Student: Which surface does this minibinder cover? The target is a UBP-type domain-containing protein from the Terrabacteria group.

Target sequence: MRYDATVIDPTVPPSGTGCVECDEVGGWWLHLRRCASCGHIGCCDNSPAQHATAHAAVTGHPVIRSFEPGEDWFWDYRTDSFMHGPPLAPPLHHPLDQPVPGPRGRVPADWRSRLNP

Starting binder, 92 residues: NKKMTKKELIEFLDEHDEFLKSKTDEDKEEIKMAIFELGMKVGKFNRDVKDNRVFELDMRLDDAIHEEEIDINKILKIFLELKKRVIELLNQ

Predicted complex (target, then binder):
């Protein structure tokens, strides 16, 4: 066994292509994270609402994987560190044509102004 | 309970300061991983504090590491502003 099956279920596909909670409330996200236990897709801590961290706190699911193209890192909230994990059920990232930040139509036009004070 | 103490967060920032100062533009993957780790820990800190300046600086670092070419001097400049702001907030 190459992973902790009590906290990682590699057979569970991601919940969708966007942050579950942002889609419910009309929010927007910078980057997406995938819960390695249940496949929940949530927005990263650089996003306004930080839904991936909230999901981990509520569920106790301690491991996420990046859902960004070209990234394969896992993070373990128990140790506050990167870890290795198994291949997860596809898809491994959001669609390449999905904008970052996203989703289309909910990102404030001036979102970049915070980067150029 | 994995919450970092004030001292642990300052030590983490000091270690990242030294790490980033040791790198060049050629160390792209190491720099990206360091900034990802920074984002995770500072983001956790800022979840409670909700400081807009920390949020803005985190997003500027994220944008900088997703550029095709890494500019370590730009990244270091943004990181030092972030470190300064976090330390200010910890001392309030």
């Amino acid at each position: 066994m190459r992973y902790d099956a009590t906290v990682i279920d590699p057979t569970v596909p991601p919940s969708g292509t966007g942050c579950v909670e942002c889609d419910e409330v009309g929010g927007w996200w910078l980057h997406l994270r995938r819960c390695a236990s249940c496949g929940h897709i949530g927005c990263c801590d650089n996003s306004p609402a930080q839904h991936a961290t909230a999901h981990a706190a509520v569920t106790g699911h301690p491991v996420i994987r990046s859902f960004e193209p070209g990234e394969d890192w896992f993070w373990d909230y128990r140790t506050d560190s990167f870890m290795h994990g198994p291949p997860l059920a596809p898809p491994l990232h959001h669609p390449l044509d999905q904008p970052v930040p996203g989703p289309r139509g909910r990102v404030p036009a001036d979102w970049r102004s915070r980067l150029n004070p | 309970n994995k919450k970092m103490t004030k001292k642990e967060l300052i030590e983490f920032l000091d270690e990242h300061d030294e790490f980033l100062k040791s790198k060049t533009d050629e160390d792209k993957e190491e720099i990206k991983m360091a900034i990802f780790e920074l984002g995770m820990k500072v983001g956790k800190f800022n979840r409670d504090v909700k400081d807009n300046r920390v949020f803005e600086l985190d997003m500027r670092l994220d944008d900088a590491i997703h550029e095709e070419e890494i500019d370590i001097n730009k990244i270091l400049k943004i990181f030092l502003e972030l470190k300064k702001r976090v330390i200010e907030l910890l001392n309030q």

Tutor: The binder's helix 2 lies across an aromatic patch formed by target Trp73, Trp75 and Phe82, with the acidic Glu71 and Asp80 nearby. Its helix 3 covers target Leu30, His31 and Asn46, and reaches Trp111, Arg112 and Leu115. All the structures and outcomes we discuss are computed, and none has been checked by experiment.

Student: What happens when binder Glu37, in helix 2, is mutated to Arg?

Tutor: That gives a large predicted loss. Arg rests against target Trp75 and Phe82 just as Glu does, while binder Lys41 adds a salt bridge to target Asp80 and binder Arg47 reaches target Gln50. These contacts don't explain the drop. The starting design remains our reference, the best design so far.

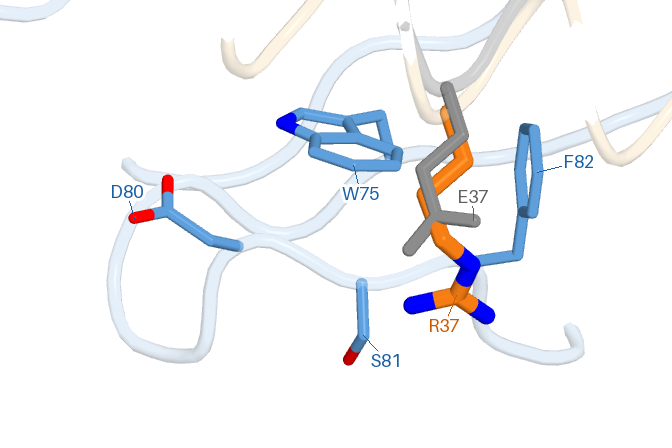
Binder Glu37 to Arg, with the old side chain in gray, the new one in orange, and target Trp75, Asp80 and Phe82 in blue. Only one of the repeated predictions is pictured each time, with dashes for its possible hydrogen bonds; a bond that most other predictions lack is treated as absent in the text.

Student: And its neighbour, Phe36 to Ile?

Tutor: A large predicted gain, and this variant becomes the reference. Ile keeps the ring's contacts with target Trp73 and Phe82 but leaves target Glu71, which now forms a salt bridge with binder Lys32. The smaller hydrophobic side chain may fit the aromatic patch while making room for that charge pair.

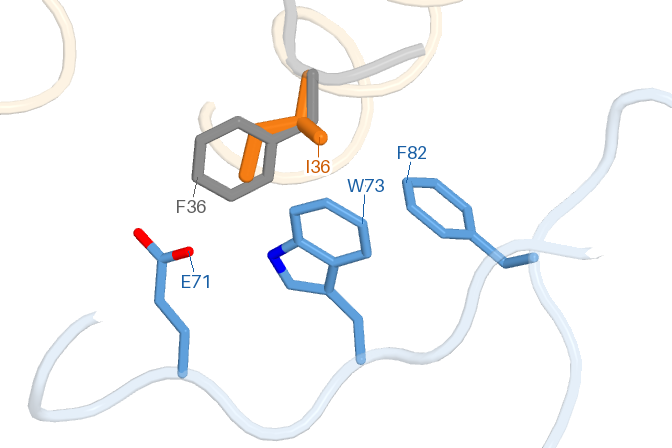
Binder Phe36 to Ile beside target Glu71, Trp73 and Phe82.

Student: What about Met33 to Trp in helix 2, together with Glu56 to Phe in helix 3?

Tutor: The pair brings a large predicted loss. Like Met, Trp lies against target Trp73 and Phe82. Phe keeps Glu's contacts with target Leu115 and Pro117 and adds Asn116, while binder Arg47 leaves target Gln50. Either ring may be too bulky for its place, but their effects can't be separated.

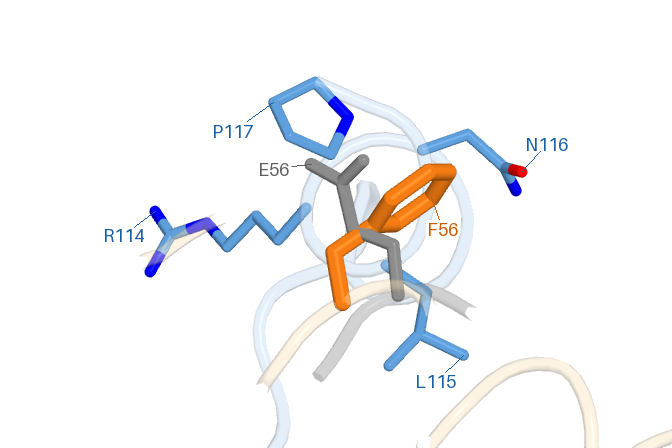
Binder Glu56 to Phe near target Leu115, Asn116 and Pro117.

Student: How does binder Ile36 to Gln compare with the reference?

Tutor: It is a predicted loss. Gln touches the same target rings, Trp73 and Phe82, so the difference probably lies in chemistry. A polar amide is costly to shield from water without a hydrogen-bond partner, whereas Ile's hydrocarbon is readily buried.

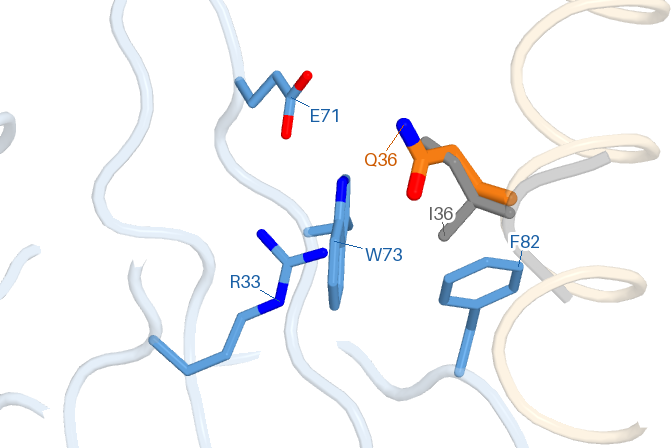
Binder Ile36 to Gln with target Arg33, Glu71, Trp73 and Phe82.

Student: Further along helix 2, what does Arg47 to Phe do?

Tutor: The prediction is essentially unchanged, so Arg stays. Arg forms a salt bridge with target Asp45 and touches target Gln50 and Thr53, of which Phe keeps only Gln50. Binder Phe55 also picks up target Arg114. The salt bridge seems dispensable, or its removal is offset.

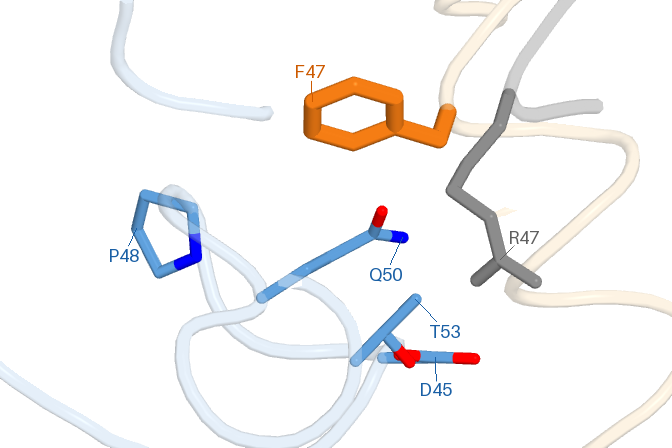
Binder Arg47 to Phe near target Asp45, Gln50 and Thr53.

Student: And Met40 to Leu, in the same helix?

Tutor: Neither a gain nor a loss is predicted, and the reference keeps Met. Met sits on target Trp75, and Leu additionally reaches Trp73 and Phe82. Both hydrophobic side chains appear to fill this space adequately, and touching more residues doesn't itself improve a design.

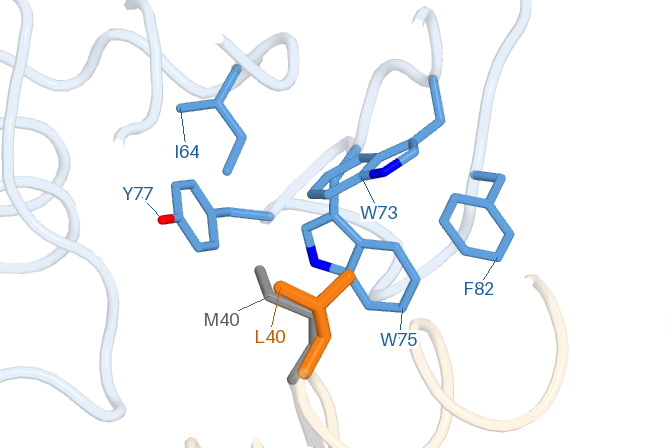
Binder Met40 to Leu among target Ile64, Trp73, Trp75 and Phe82.

Student: What comes of Asp62 to Glu in helix 3?

Tutor: It comes out about level and isn't carried forward. Asp hydrogen-bonds to target His31. The longer Glu preserves that bond, touches target Leu30 and Asn46, and forms a salt bridge with target Arg33, while binder Met59 slips off target Asn46. The cost of ordering a more flexible side chain may cancel the benefit.

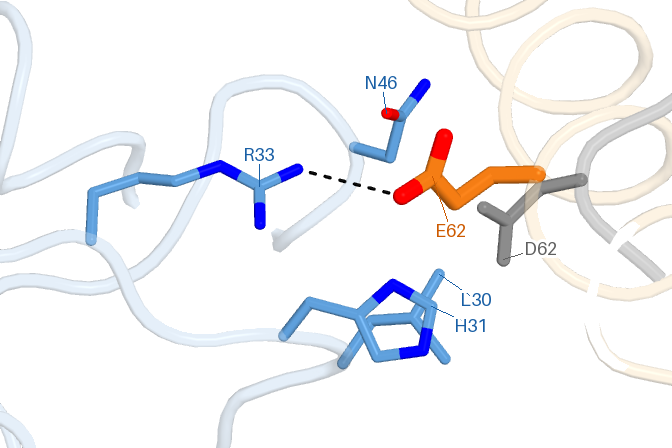
Binder Asp62 to Glu with target Leu30, His31, Arg33 and Asn46.

Student: How about binder Met40 to Val?

Tutor: Here the predicted loss is large. Val still touches target Trp75, though binder Met59 loses target Leu115 and binder Lys41 gains a salt bridge to target Asp80. Val is shorter than Met or Leu and branches next to the backbone, so it may fill the space poorly and suit the helix less well.

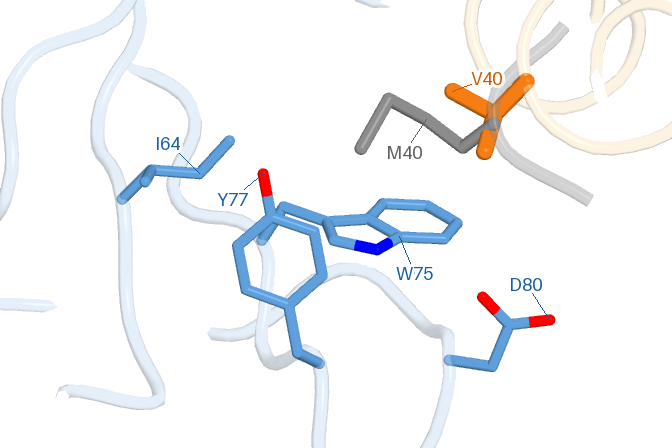
Binder Met40 to Val near target Ile64, Trp75, Tyr77 and Asp80.

Student: What does binder Met33 to Asn give?

Tutor: A large predicted loss. Met lies against target Trp73 and Phe82, whereas Asn only grazes Phe82, and binder Arg47 also loses target Gln50. A short polar side chain probably leaves this part of the aromatic patch poorly covered.

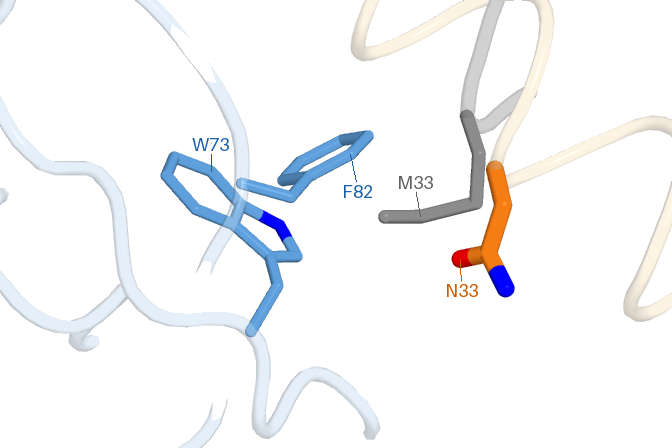
Binder Met33 to Asn beside target Trp73 and Phe82.

Student: And a charge reversal in helix 2, Lys44 to Glu?

Tutor: The prediction hardly moves, and Lys is retained. Its salt bridge with target Asp80 gives way to neighbouring negative charges, and binder Met59 loses target Leu30 and Asn46. Those changes look unfavorable, so the contacts don't account for the tie. Water may screen the charges here.

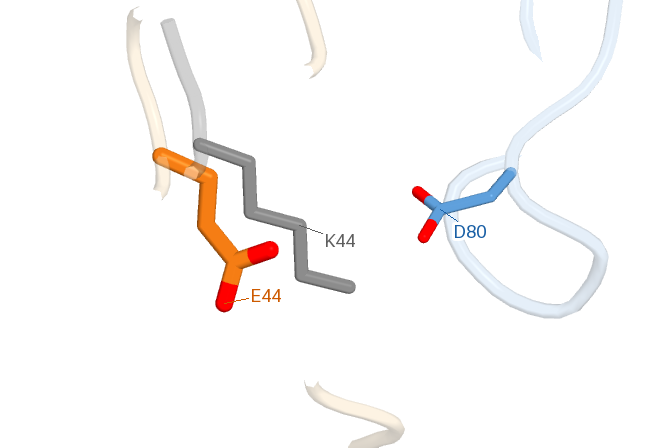
Binder Lys44 to Glu next to target Asp80.

Student: What if Lys41 to Ile in helix 2 comes with Asn52 to Gln in helix 3?

Tutor: Together they yield a predicted gain, and both enter the reference. Ile keeps Lys's packing against target Trp75 and Asp80 but gives up a hydrogen bond to the Asp80 backbone. Neither Asn nor Gln at binder position 52 makes a consistent target contact. A hydrophobic group beside Trp75 is a plausible reason, but no variant isolates either mutation.

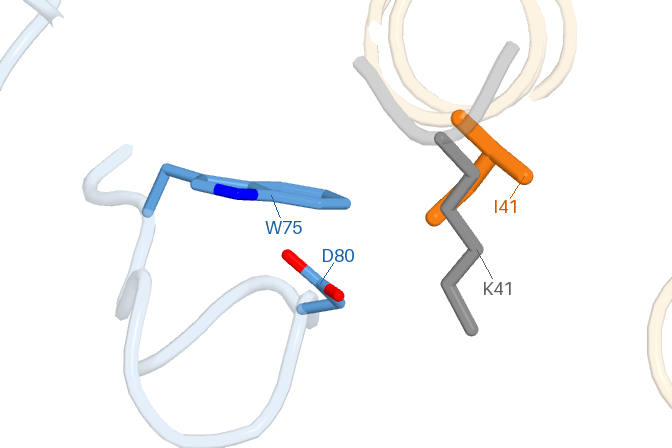
Binder Lys41 to Ile beside target Trp75 and Asp80.

Student: How does binder Met40 to Arg fare?

Tutor: It suffers a large predicted loss. Met rests on target Trp75, but the Arg variant can't be placed reliably, so its contacts are unknown. One possibility is that this largely hydrophobic spot accommodates a charge poorly.

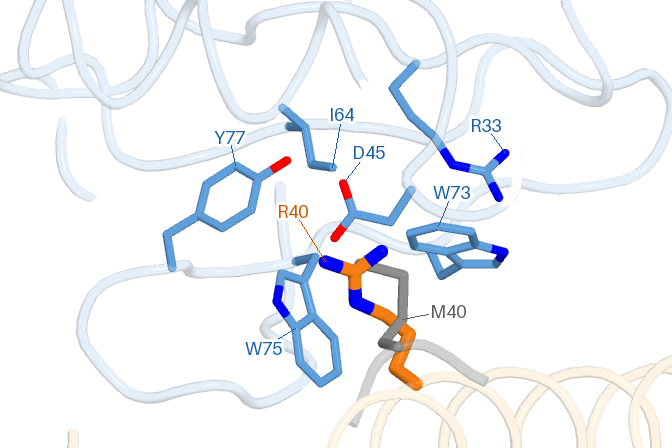
Binder Met40 to Arg with target Arg33, Asp45, Trp73 and Trp75.

Student: And binder Glu37 to Trp combined with Gln52 to Gly?

Tutor: That combination is a predicted loss. Trp meets target Trp75 and Phe82, as Glu does. Gly brushes target Leu115 where Gln has no settled partner, and binder Phe55 adds target Asn116. Gly may destabilize helix 3, or Trp may fit awkwardly, but neither can be singled out.

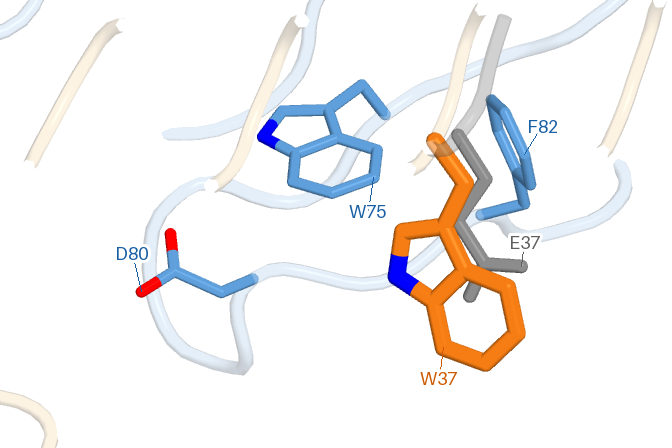
Binder Glu37 to Trp near target Trp75, Asp80 and Phe82.

Student: What about binder Lys44 to Tyr?

Tutor: The result is a large predicted loss. Tyr trades the salt bridge with target Asp80 for packing against Trp75 and Asp80. Meanwhile, binder Glu37, Ile41 and Phe55 lose target Trp75, Asp80 and Asn46, respectively. Since Glu is tolerated at this position, disruption by the bulky ring is a likelier cause than the missing salt bridge.

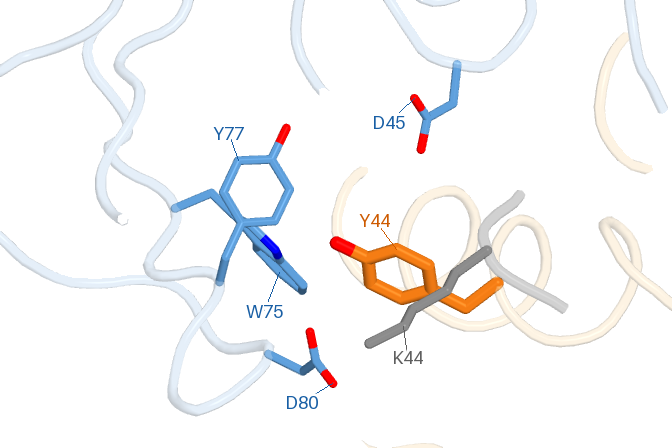
Binder Lys44 to Tyr with target Asp45, Trp75, Tyr77 and Asp80.

Student: What does binder Met40 to Val do now that the reference carries Ile41 and Gln52?

Tutor: Again it produces a large predicted loss. Val keeps the contact with target Trp75, but this time binder Lys32 stops packing against target Glu71 and binder Phe55 leaves target Asn46. The same outcome with different side effects suggests that the trouble lies with Val itself.

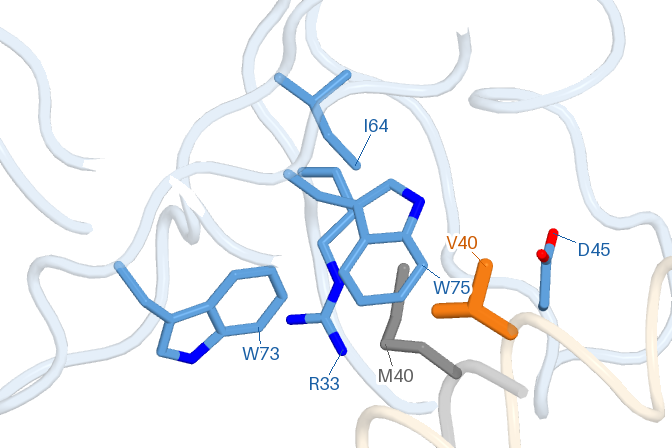
Binder Met40 to Val among target Arg33, Ile64, Trp73 and Trp75.

Student: In helix 3, what follows from Phe55 to Asn with Asp62 to His?

Tutor: A large loss is predicted. Phe contacts target Asn46, whereas its replacement touches target Pro117, as does the binder's own Asn46. His stays against target His31 but lacks Asp's hydrogen bond. Losing the aromatic packing, the hydrogen bond or both could be responsible.

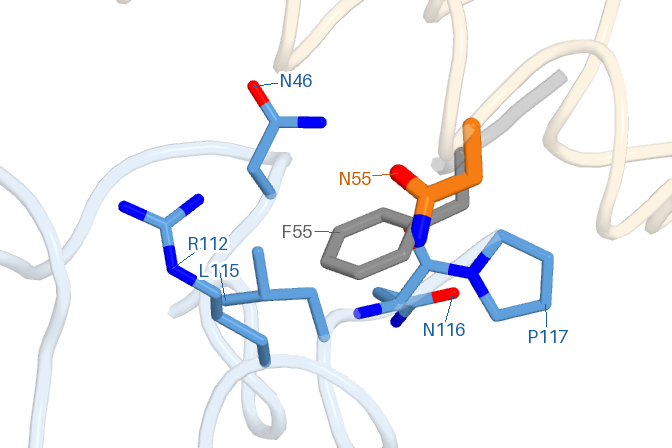
Binder Phe55 to Asn near target Asn46, Arg112, Leu115 and Pro117.

Student: And binder Gln52 to Thr?

Tutor: There is no appreciable predicted change, so Gln stays. Thr touches target Pro117, where Gln has no lasting contact. That proline ends the target chain and may be too mobile to offer much.

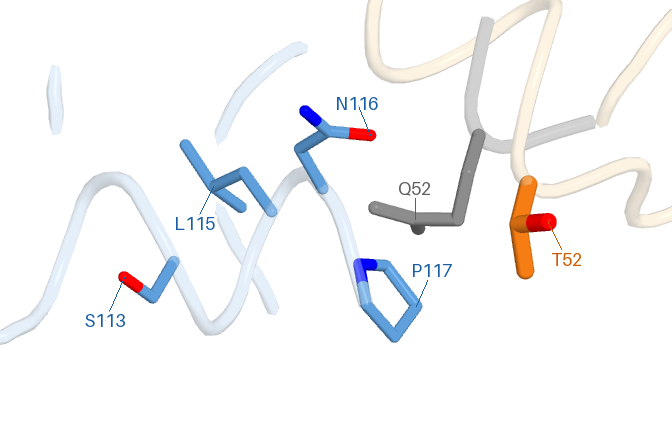
Binder Gln52 to Thr with target Ser113, Leu115, Asn116 and Pro117.

Student: What does Arg60 to Asp do in helix 3?

Tutor: It brings a predicted gain and joins the reference. Arg has no stable partner on the target, whereas Asp forms a salt bridge with target Arg112. Binder Gln52 now hydrogen-bonds to that residue's backbone and touches target Ser113, and binder Met40 reaches target Trp73, although binder Lys32 loses its salt bridge to target Glu71. Swapping a positive charge for a negative one near Arg112 plausibly helps helix 3 settle against the target.

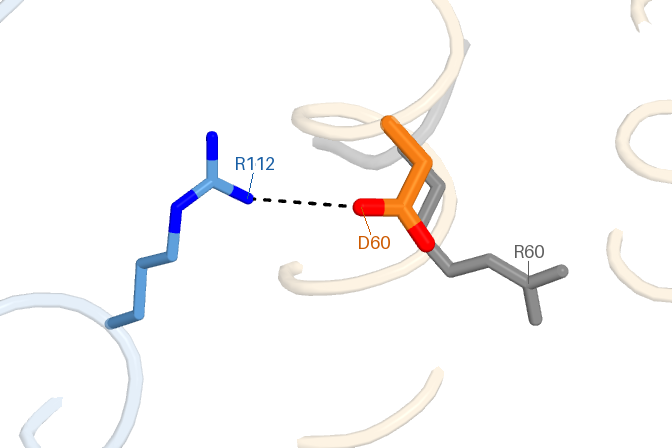
Binder Arg60 to Asp beside target Arg112.

Student: Which design is best overall?

Tutor: The one carrying Phe36 to Ile, Lys41 to Ile, Asn52 to Gln and Arg60 to Asp. It shows a large predicted gain over the start, and its interface is modelled with confidence.

Final binder: NKKMTKKELIEFLDEHDEFLKSKTDEDKEEIKMAIIELGMIVGKFNRDVKDQRVFELDMDLDDAIHEEEIDINKILKIFLELKKRVIELLNQ

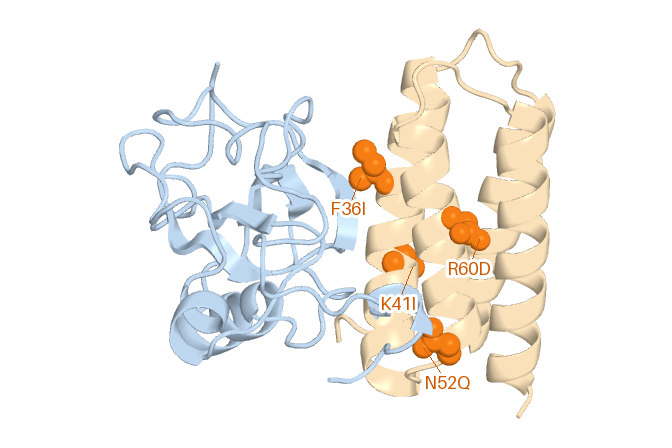
The whole final complex, with the target in pale blue, the binder in pale orange and the side chains that differ from the start as orange spheres.

Student: So what does this target want from a binder?

Tutor: On helix 2, the predictions favor nonaromatic hydrophobic side chains over target Trp73, Trp75 and Phe82. That means Met at binder position 33, Ile at 36, Met or Leu at 40, and probably Ile at 41, whose gain comes paired with Gln52.

On helix 3, they favor acidic residues facing target Arg112, where binder Asp60 joins the untested Asp63. Asp or Glu at binder position 62 supplies a hydrogen bond to target His31. In the best design, binder Phe55 and Met59 pack around target Asn46 and Trp111, while binder Gln52 hydrogen-bonds to the target backbone and binder Asp58 to target Asn46.

The predictions argue against giving the binder Asn at 33, Phe or Gln at 36, Arg at 37, Val or Arg at 40, or Tyr at 44, and against the paired change to Asn55 and His62. The salt bridges from binder positions 44 and 47 appear dispensable, and no variant that adds an aromatic ring yields a predicted gain. This aromatic surface seems best matched by hydrophobic side chains of moderate size with enough reach to cover it.